Single replacements in a minibinder against serine acetyltransferase

The target is serine acetyltransferase from Rhodopirellula sp. SM50.

Target sequence: MSPPLMLYRLGNTLHRLGVPLVPKCITWTNRLLFACMIPSSAVLGRRVTLGYWALGIVIHKDAVLGDDCWIMQNVTIGRKSGEQGVPKLGRNVAVGAGAVILGNIELGDHCVVGANSVVNRSFPACSVIAGVPAKLIRELPAGQTQSHYRER

Starting minibinder: GSKMSAKEKKKNFKKAAKNFNKQFQKAYKDMMAAGFPDEYPEETQDELDDAFDNLGKAMADLIRSAVELKKAAQ

Co-folded model of the target and the binder:
Amino acid sequence: MSPPLMLYRLGNTLHRLGVPLVPKCITWTNRLLFACMIPSSAVLGRRVTLGYWALGIVIHKDAVLGDDCWIMQNVTIGRKSGEQGVPKLGRNVAVGAGAVILGNIELGDHCVVGANSVVNRSFPACSVIAGVPAKLIRELPAGQTQSHYRER
Amino acid sequence: GSKMSAKEKKKNFKKAAKNFNKQFQKAYKDMMAAGFPDEYPEETQDELDDAFDNLGKAMADLIRSAVELKKAAQ
């Protein structure tokens, strides 16, 4: 667990328990110390990995990531300009460096997002997606995941 | 409404402070034992997630008890 994630966990618990002000202070501490924007109100599941101490990661305050997600540096998860709603990611979603995930969309469990992709629509579980805009490249076999670090 | 005495509020604050210190020491110990690799085994990730969640709960209790004690002093 990286230090930015540790701060996020502390802030998220305080946020869920209704403690005022301190969760936002923790979010800003994270921004100042580690150059990431991971709001205490965002929902990150258990065993999430934020690559390179979350460097350049920006996550919307209402975003939801399931357990075991792997988010590399410089990933943006946010809303689309002029629209309401934010992305929801399932379990074990891997997001390559620099990818941008926007809008009221869902990525199913075990999806893999290629580096520098722009994802602006939903994809079902086990989809490998890439490009600008992202398109389905292939499907993973049922139960297959792409997690280099977890298999080592 | 239902108010605890100033003595009880002070006792609750001291209890919350003791628990916060306990949870802080546990989280710190677990963090130092695990180090700061890019990845952890799943068991270690779960233990660290739990440790920081427990620290957050203890901090919330401490903050609440301090606010109640301050109100009693006003």

All structures and outcomes here are computed, so statements about binding reflect predicted interface quality and are untested by experiment.

The first mutant changes F to M at position 36 and is less likely to bind, by the model. In the starting design, this binder loop residue rests against target P3 and M6. The mutant cannot be placed reliably on the target, which suggests that a flexible chain is a poor substitute for the broad aromatic ring. F36 stays.

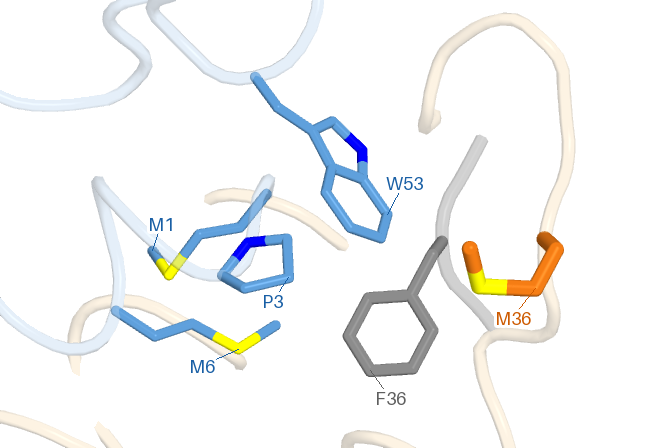
F to M at position 36, laid onto the earlier pose near target M1, P3, M6 and W53, with the old side chain gray, the new one orange and target residues blue. These views use one predicted model apiece and draw its polar contacts as dashes; only those that persist from model to model count as bonds in the text.

Replacing M with K at position 59 is predicted to be deleterious. M59, in the binder's second helix, lies against the helical target residues L10 and L14. The lysine mutant has no dependable binding mode, plausibly because a charge is costly to bury among leucines, and it is dropped.

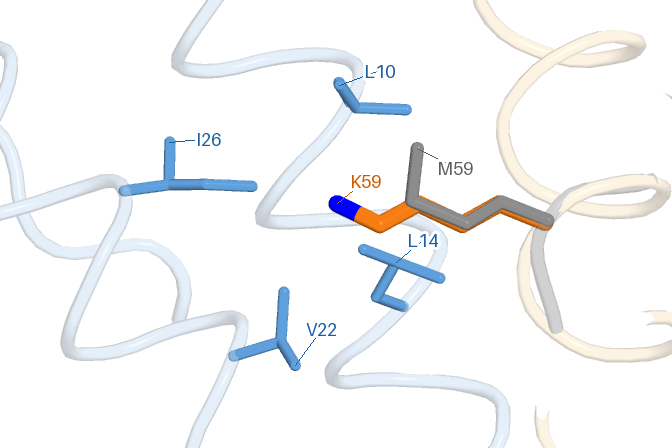
M to K at position 59, overlaid on the earlier pose with target L10, L14, V22 and I26.

With D to P at position 49, the modelled interaction gets weaker. D49, also in the second helix, touches target M1, forms a salt bridge with R9 and hydrogen bonds to the backbone of R47. Proline can make neither polar interaction and tends to distort helices. The model finds no convincing pose, and the replacement is discarded.

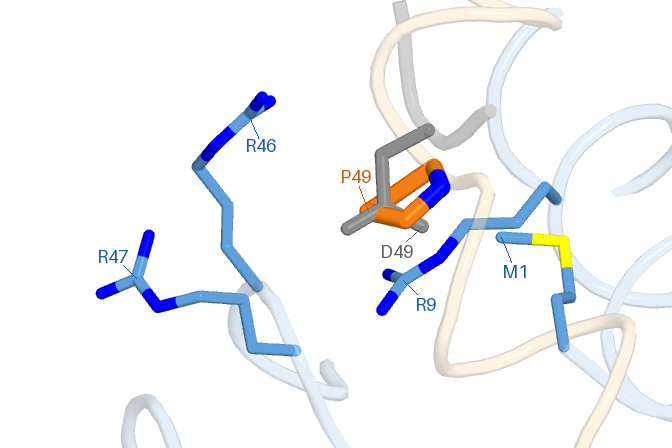
D to P at position 49, superposed on the earlier pose beside target M1, R9, R46 and R47.

D to S at position 49 also comes out behind in the prediction, with an uncertain placement. Serine can form hydrogen bonds, but it is short and uncharged. Taken with the proline result, this points to a need for an acid that reaches target R9. The starting design remains the best so far.

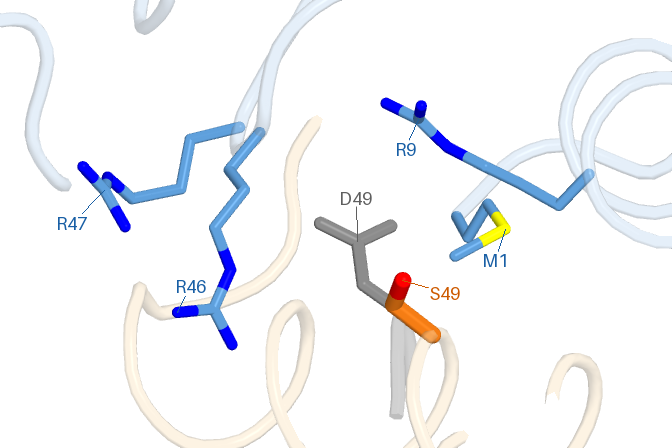
D to S at position 49, with target M1, R9, R46 and R47.

The mutant with A to L at position 60 is less likely to bind in the model and is set aside. Binder A60 sits against L17 of the target helix. Leucine may be too bulky for that close approach, although no reliable pose is available to show a clash.

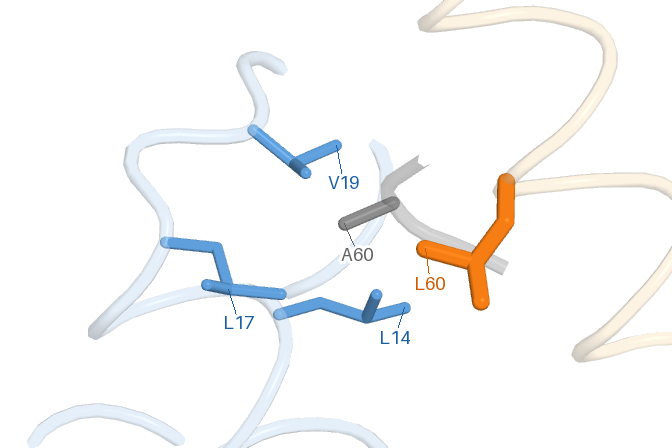
A to L at position 60, near target L14, L17 and V19.

Changing G to A at position 56 weakens the modelled interaction. G56, in the binder's second helix, only grazes target L10, T13, L14 and L17. The mutant's pose is unresolved, so the contacts do not reveal why an added methyl group is unfavorable here. Glycine is retained.

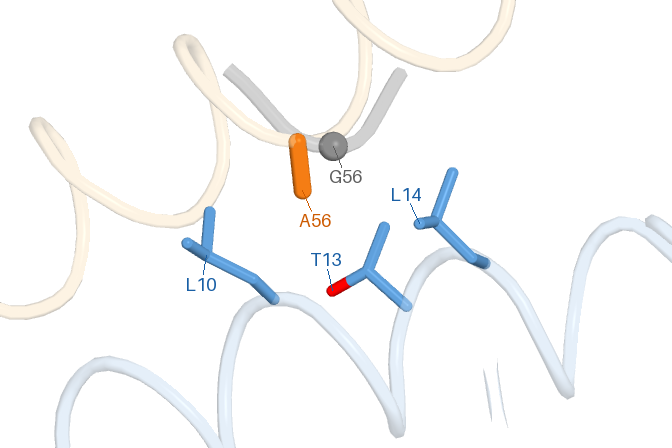
G to A at position 56, facing target L10, T13 and L14.

D to E at position 38 is predicted to be neutral. Binder loop residue D38 makes only glancing contact with target T49, so a longer acid may have little to disturb. The mutant's placement is uncertain, however, and it is not carried forward.

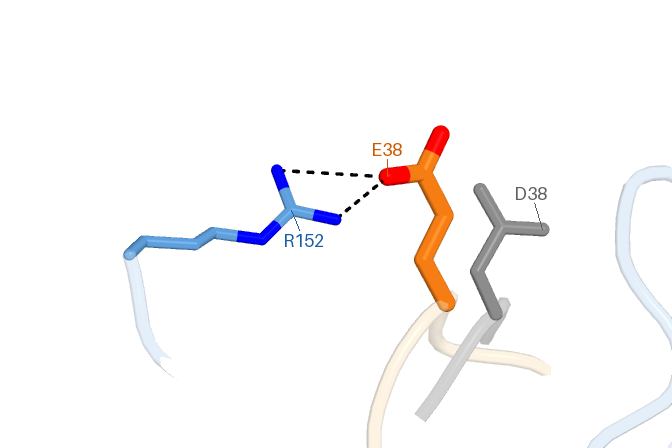
D to E at position 38, shown with target R152.

A mutant carrying D to E at position 46 falls behind in the prediction and is not kept. From the binder's second helix, D46 forms salt bridges with target loop residues R46 and R47, leans on R47 and hydrogen bonds to R46 through its backbone. Glutamate preserves the charge yet gives no trustworthy pose, suggesting that side-chain length matters here.

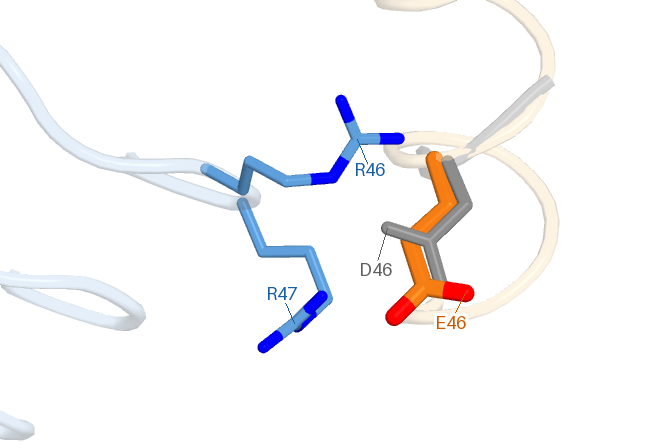
D to E at position 46, laid onto the earlier pose next to target R46 and R47.

Replacing E with P at position 42 makes the modelled interaction much stronger. E42, at the start of the binder's second helix, lies against target R47 but also near the like charge of target D68. P42 instead packs against target Y149, and binder E39 gains contact with target W70. The improvement may combine relief of charge repulsion, ring-to-ring packing and proline's suitability for the first turn of a helix. This mutant becomes the best design so far.

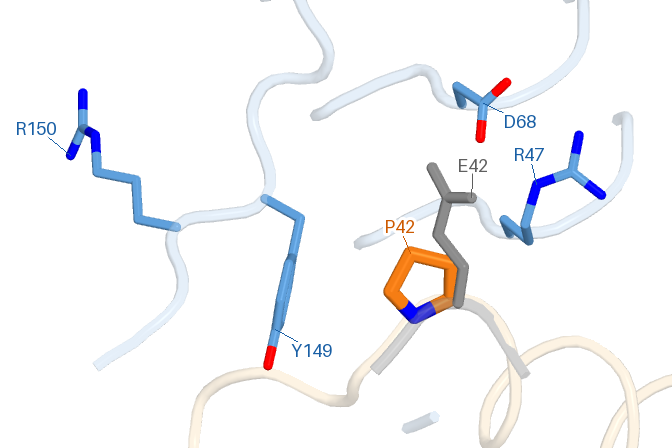
E to P at position 42, among target R47, D68, Y149 and R150.

On that background, D to E at position 49 comes out far ahead in the prediction. E49 keeps the aspartate's contact with target M1, its salt bridge to R9 and its hydrogen bond to the R47 backbone, while its packing shifts from R9 to R46. Binder Q45 gains a hydrogen bond to the backbone of target V48, and binder F52 now meets target M1. Unlike proline and serine, glutamate retains the charge, and its extra reach probably lets neighboring residues settle closer. It is carried forward with P42.

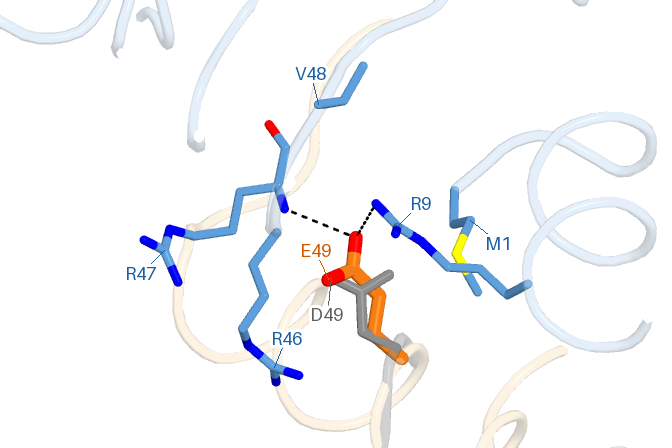
D to E at position 49, with target M1, R9, R46, R47 and V48.

M to Q at position 59 is predicted to be strongly deleterious. No credible pose remains once the methionine against target L10 and L14 is exchanged. Glutamine is uncharged and similar in size, so this result and the lysine mutant together suggest that the leucines need a nonpolar partner. M59 stays.

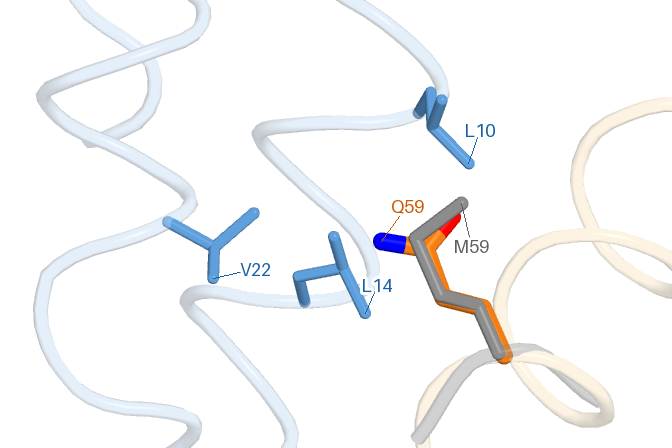
M to Q at position 59, overlaid on the earlier pose near target L10, L14 and V22.

With P to M at position 41, the binder is far less likely to bind, by the model. Neither residue makes a persistent target contact from this loop position, but binder F36 loses its packing on target W53, and binder E39 loses target W70. The effect appears indirect, with proline's rigid backbone perhaps holding the loop in shape. P41 is kept.

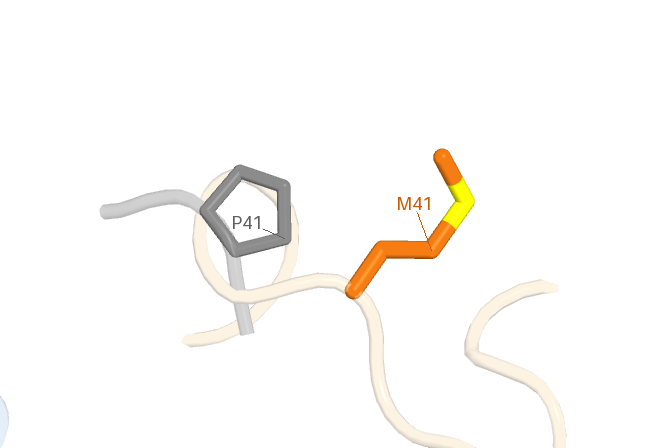
P to M at position 41, with the old binder laid onto the new pose and no target residue close enough to draw.

The modelled interaction is much weaker for M to E at position 31, which is rejected. Both side chains reach from the binder's first helix to target M6. However, binder Q45 loses its hydrogen bond to the target V48 backbone, and binder L48 separates from target M1. A charge beside this hydrophobic patch probably unsettles the surrounding interface.

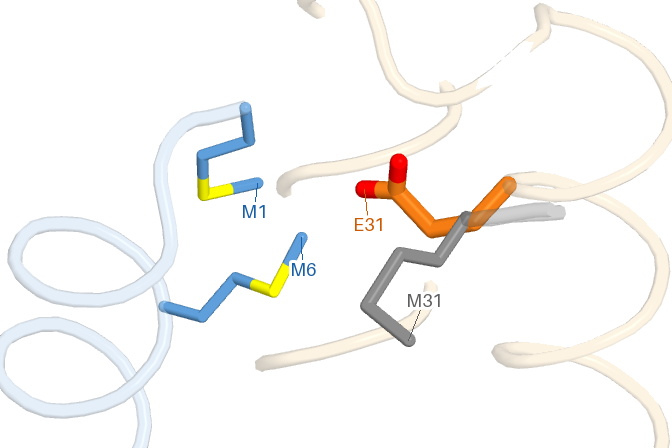
M to E at position 31, beside target M1 and M6.

Y to Q at position 40 is predicted to be beneficial. In the binder loop, Y40 packs against target M1 and hydrogen bonds to its backbone, whereas Q40 keeps only the hydrogen bond. Nearby, the backbone of binder F36 gains a hydrogen bond to target W53, binder P37 forms a backbone-to-backbone bond with target M1, and binder D38 meets target G51. Removing the large ring may let the loop lie closer to the target. Q40 joins P42 and E49 in the best design so far.

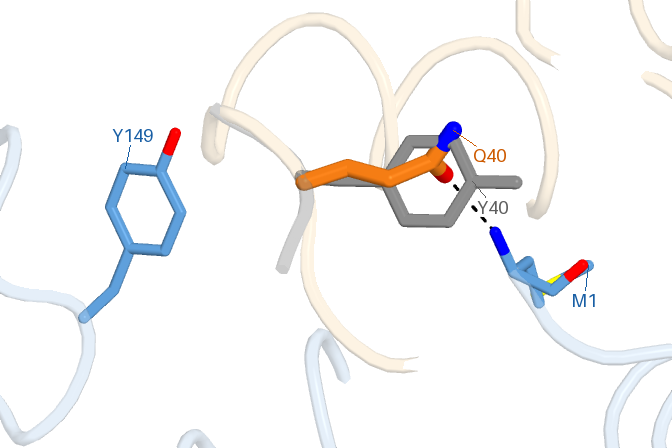
Y to Q at position 40, with target M1 and Y149.

Changing Q to L at position 40 leaves the predicted binding about the same. Leucine trades the hydrogen bond to target M1 for packing against it, and binder P42 loses contact with target Y149. The similar outcomes suggest that a side chain smaller than tyrosine matters more here than polarity. Q40 remains.

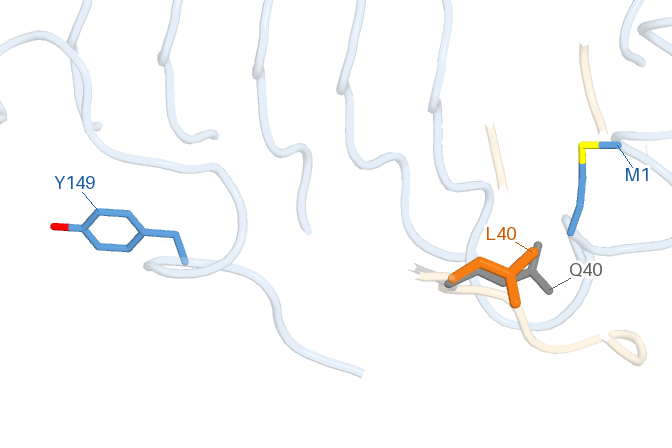
Q to L at position 40, with target M1 and Y149.

G to A at position 56, now made in the best design so far, is neutral in the prediction. A56 packs against target L10, T13 and L14, which glycine only brushes, but binder A60 loses target L17. Gain and loss may offset each other. The replacement is not adopted, and its earlier deleterious prediction shows that an outcome can depend on the rest of the binder.

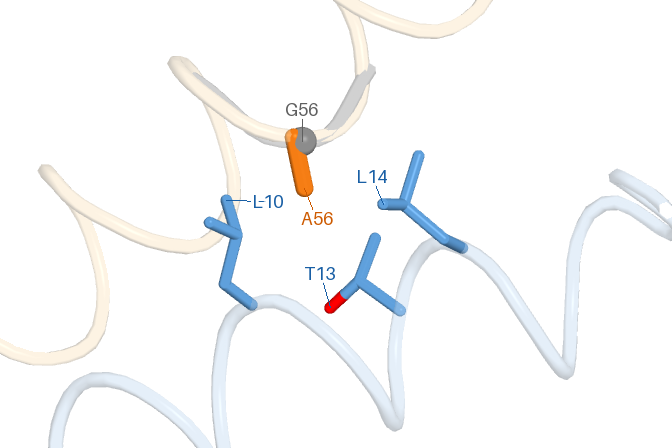
G to A at position 56 in the later design, facing target L10, T13 and L14.

P to M at position 37 comes out about level in the prediction. This binder loop position keeps its backbone hydrogen bond with target M1, although binder F36 loses target W53 and binder Q40 loses its bond to M1. These losses do not register in the outcome, and P37 stays.

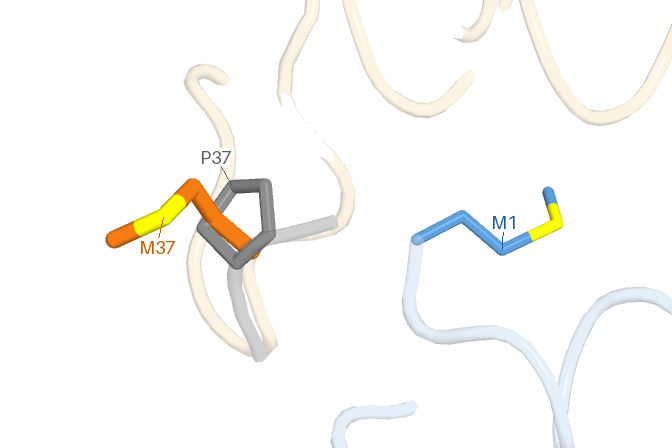
P to M at position 37, next to target M1.

For P to V at position 37, the modelled interaction is essentially unchanged. V37 makes backbone hydrogen bonds with target S2 as well as M1, while binder F36 loses target M6 and binder Q40 again loses its bond to M1. Position 37 seems to act mainly through its backbone, which would explain why all the side chains tried there fare alike. Valine is not carried forward.

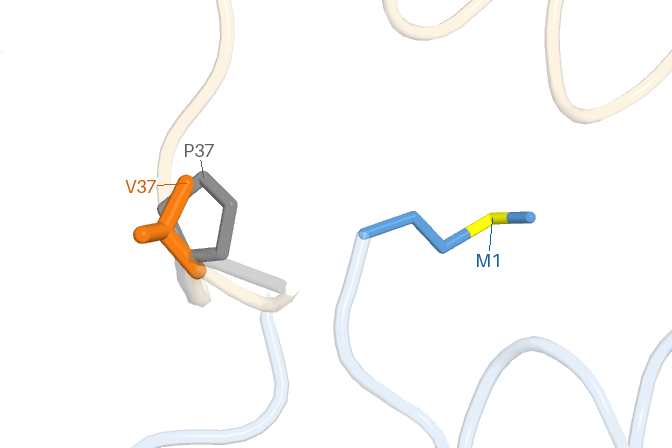
P to V at position 37, next to target M1.

The best design overall combines E to P at position 42, D to E at position 49 and Y to Q at position 40. Its interface is modelled with confidence, and it is predicted to be far more likely to bind than the starting design.

Final minibinder: GSKMSAKEKKKNFKKAAKNFNKQFQKAYKDMMAAGFPDEQPPETQDELEDAFDNLGKAMADLIRSAVELKKAAQ

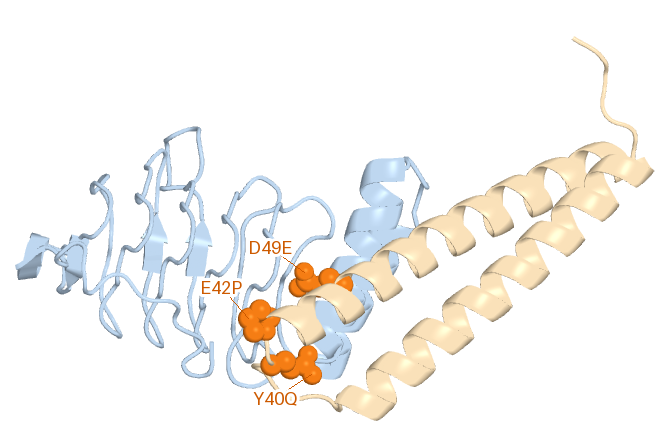
The final complex, with the target pale blue, the binder pale orange and the side chains that differ from the start as orange spheres.

Against this target, the predictions favor nonpolar side chains along the hydrophobic helix face: binder M31 and F36 at target M6, binder M59 at L10 and L14, and a small residue at binder position 60 against L17. The target's arginines are best met by acids of the appropriate length, with binder D46 at R46 and R47 and binder E49 at R9. Binder D50 and D53 add salt bridges to target R46 and R16, though neither is varied here. Around the binder loop, the model prefers proline at 41, proline at 42 against target Y149, and a medium-sized residue at 40 beside target M1, while position 37 is tolerant. The predictions disfavor polar or charged residues at 59, an acid at 31 or at 42 near target D68, added bulk at 60, and loss of the aromatic ring at 36 or the charge at 49.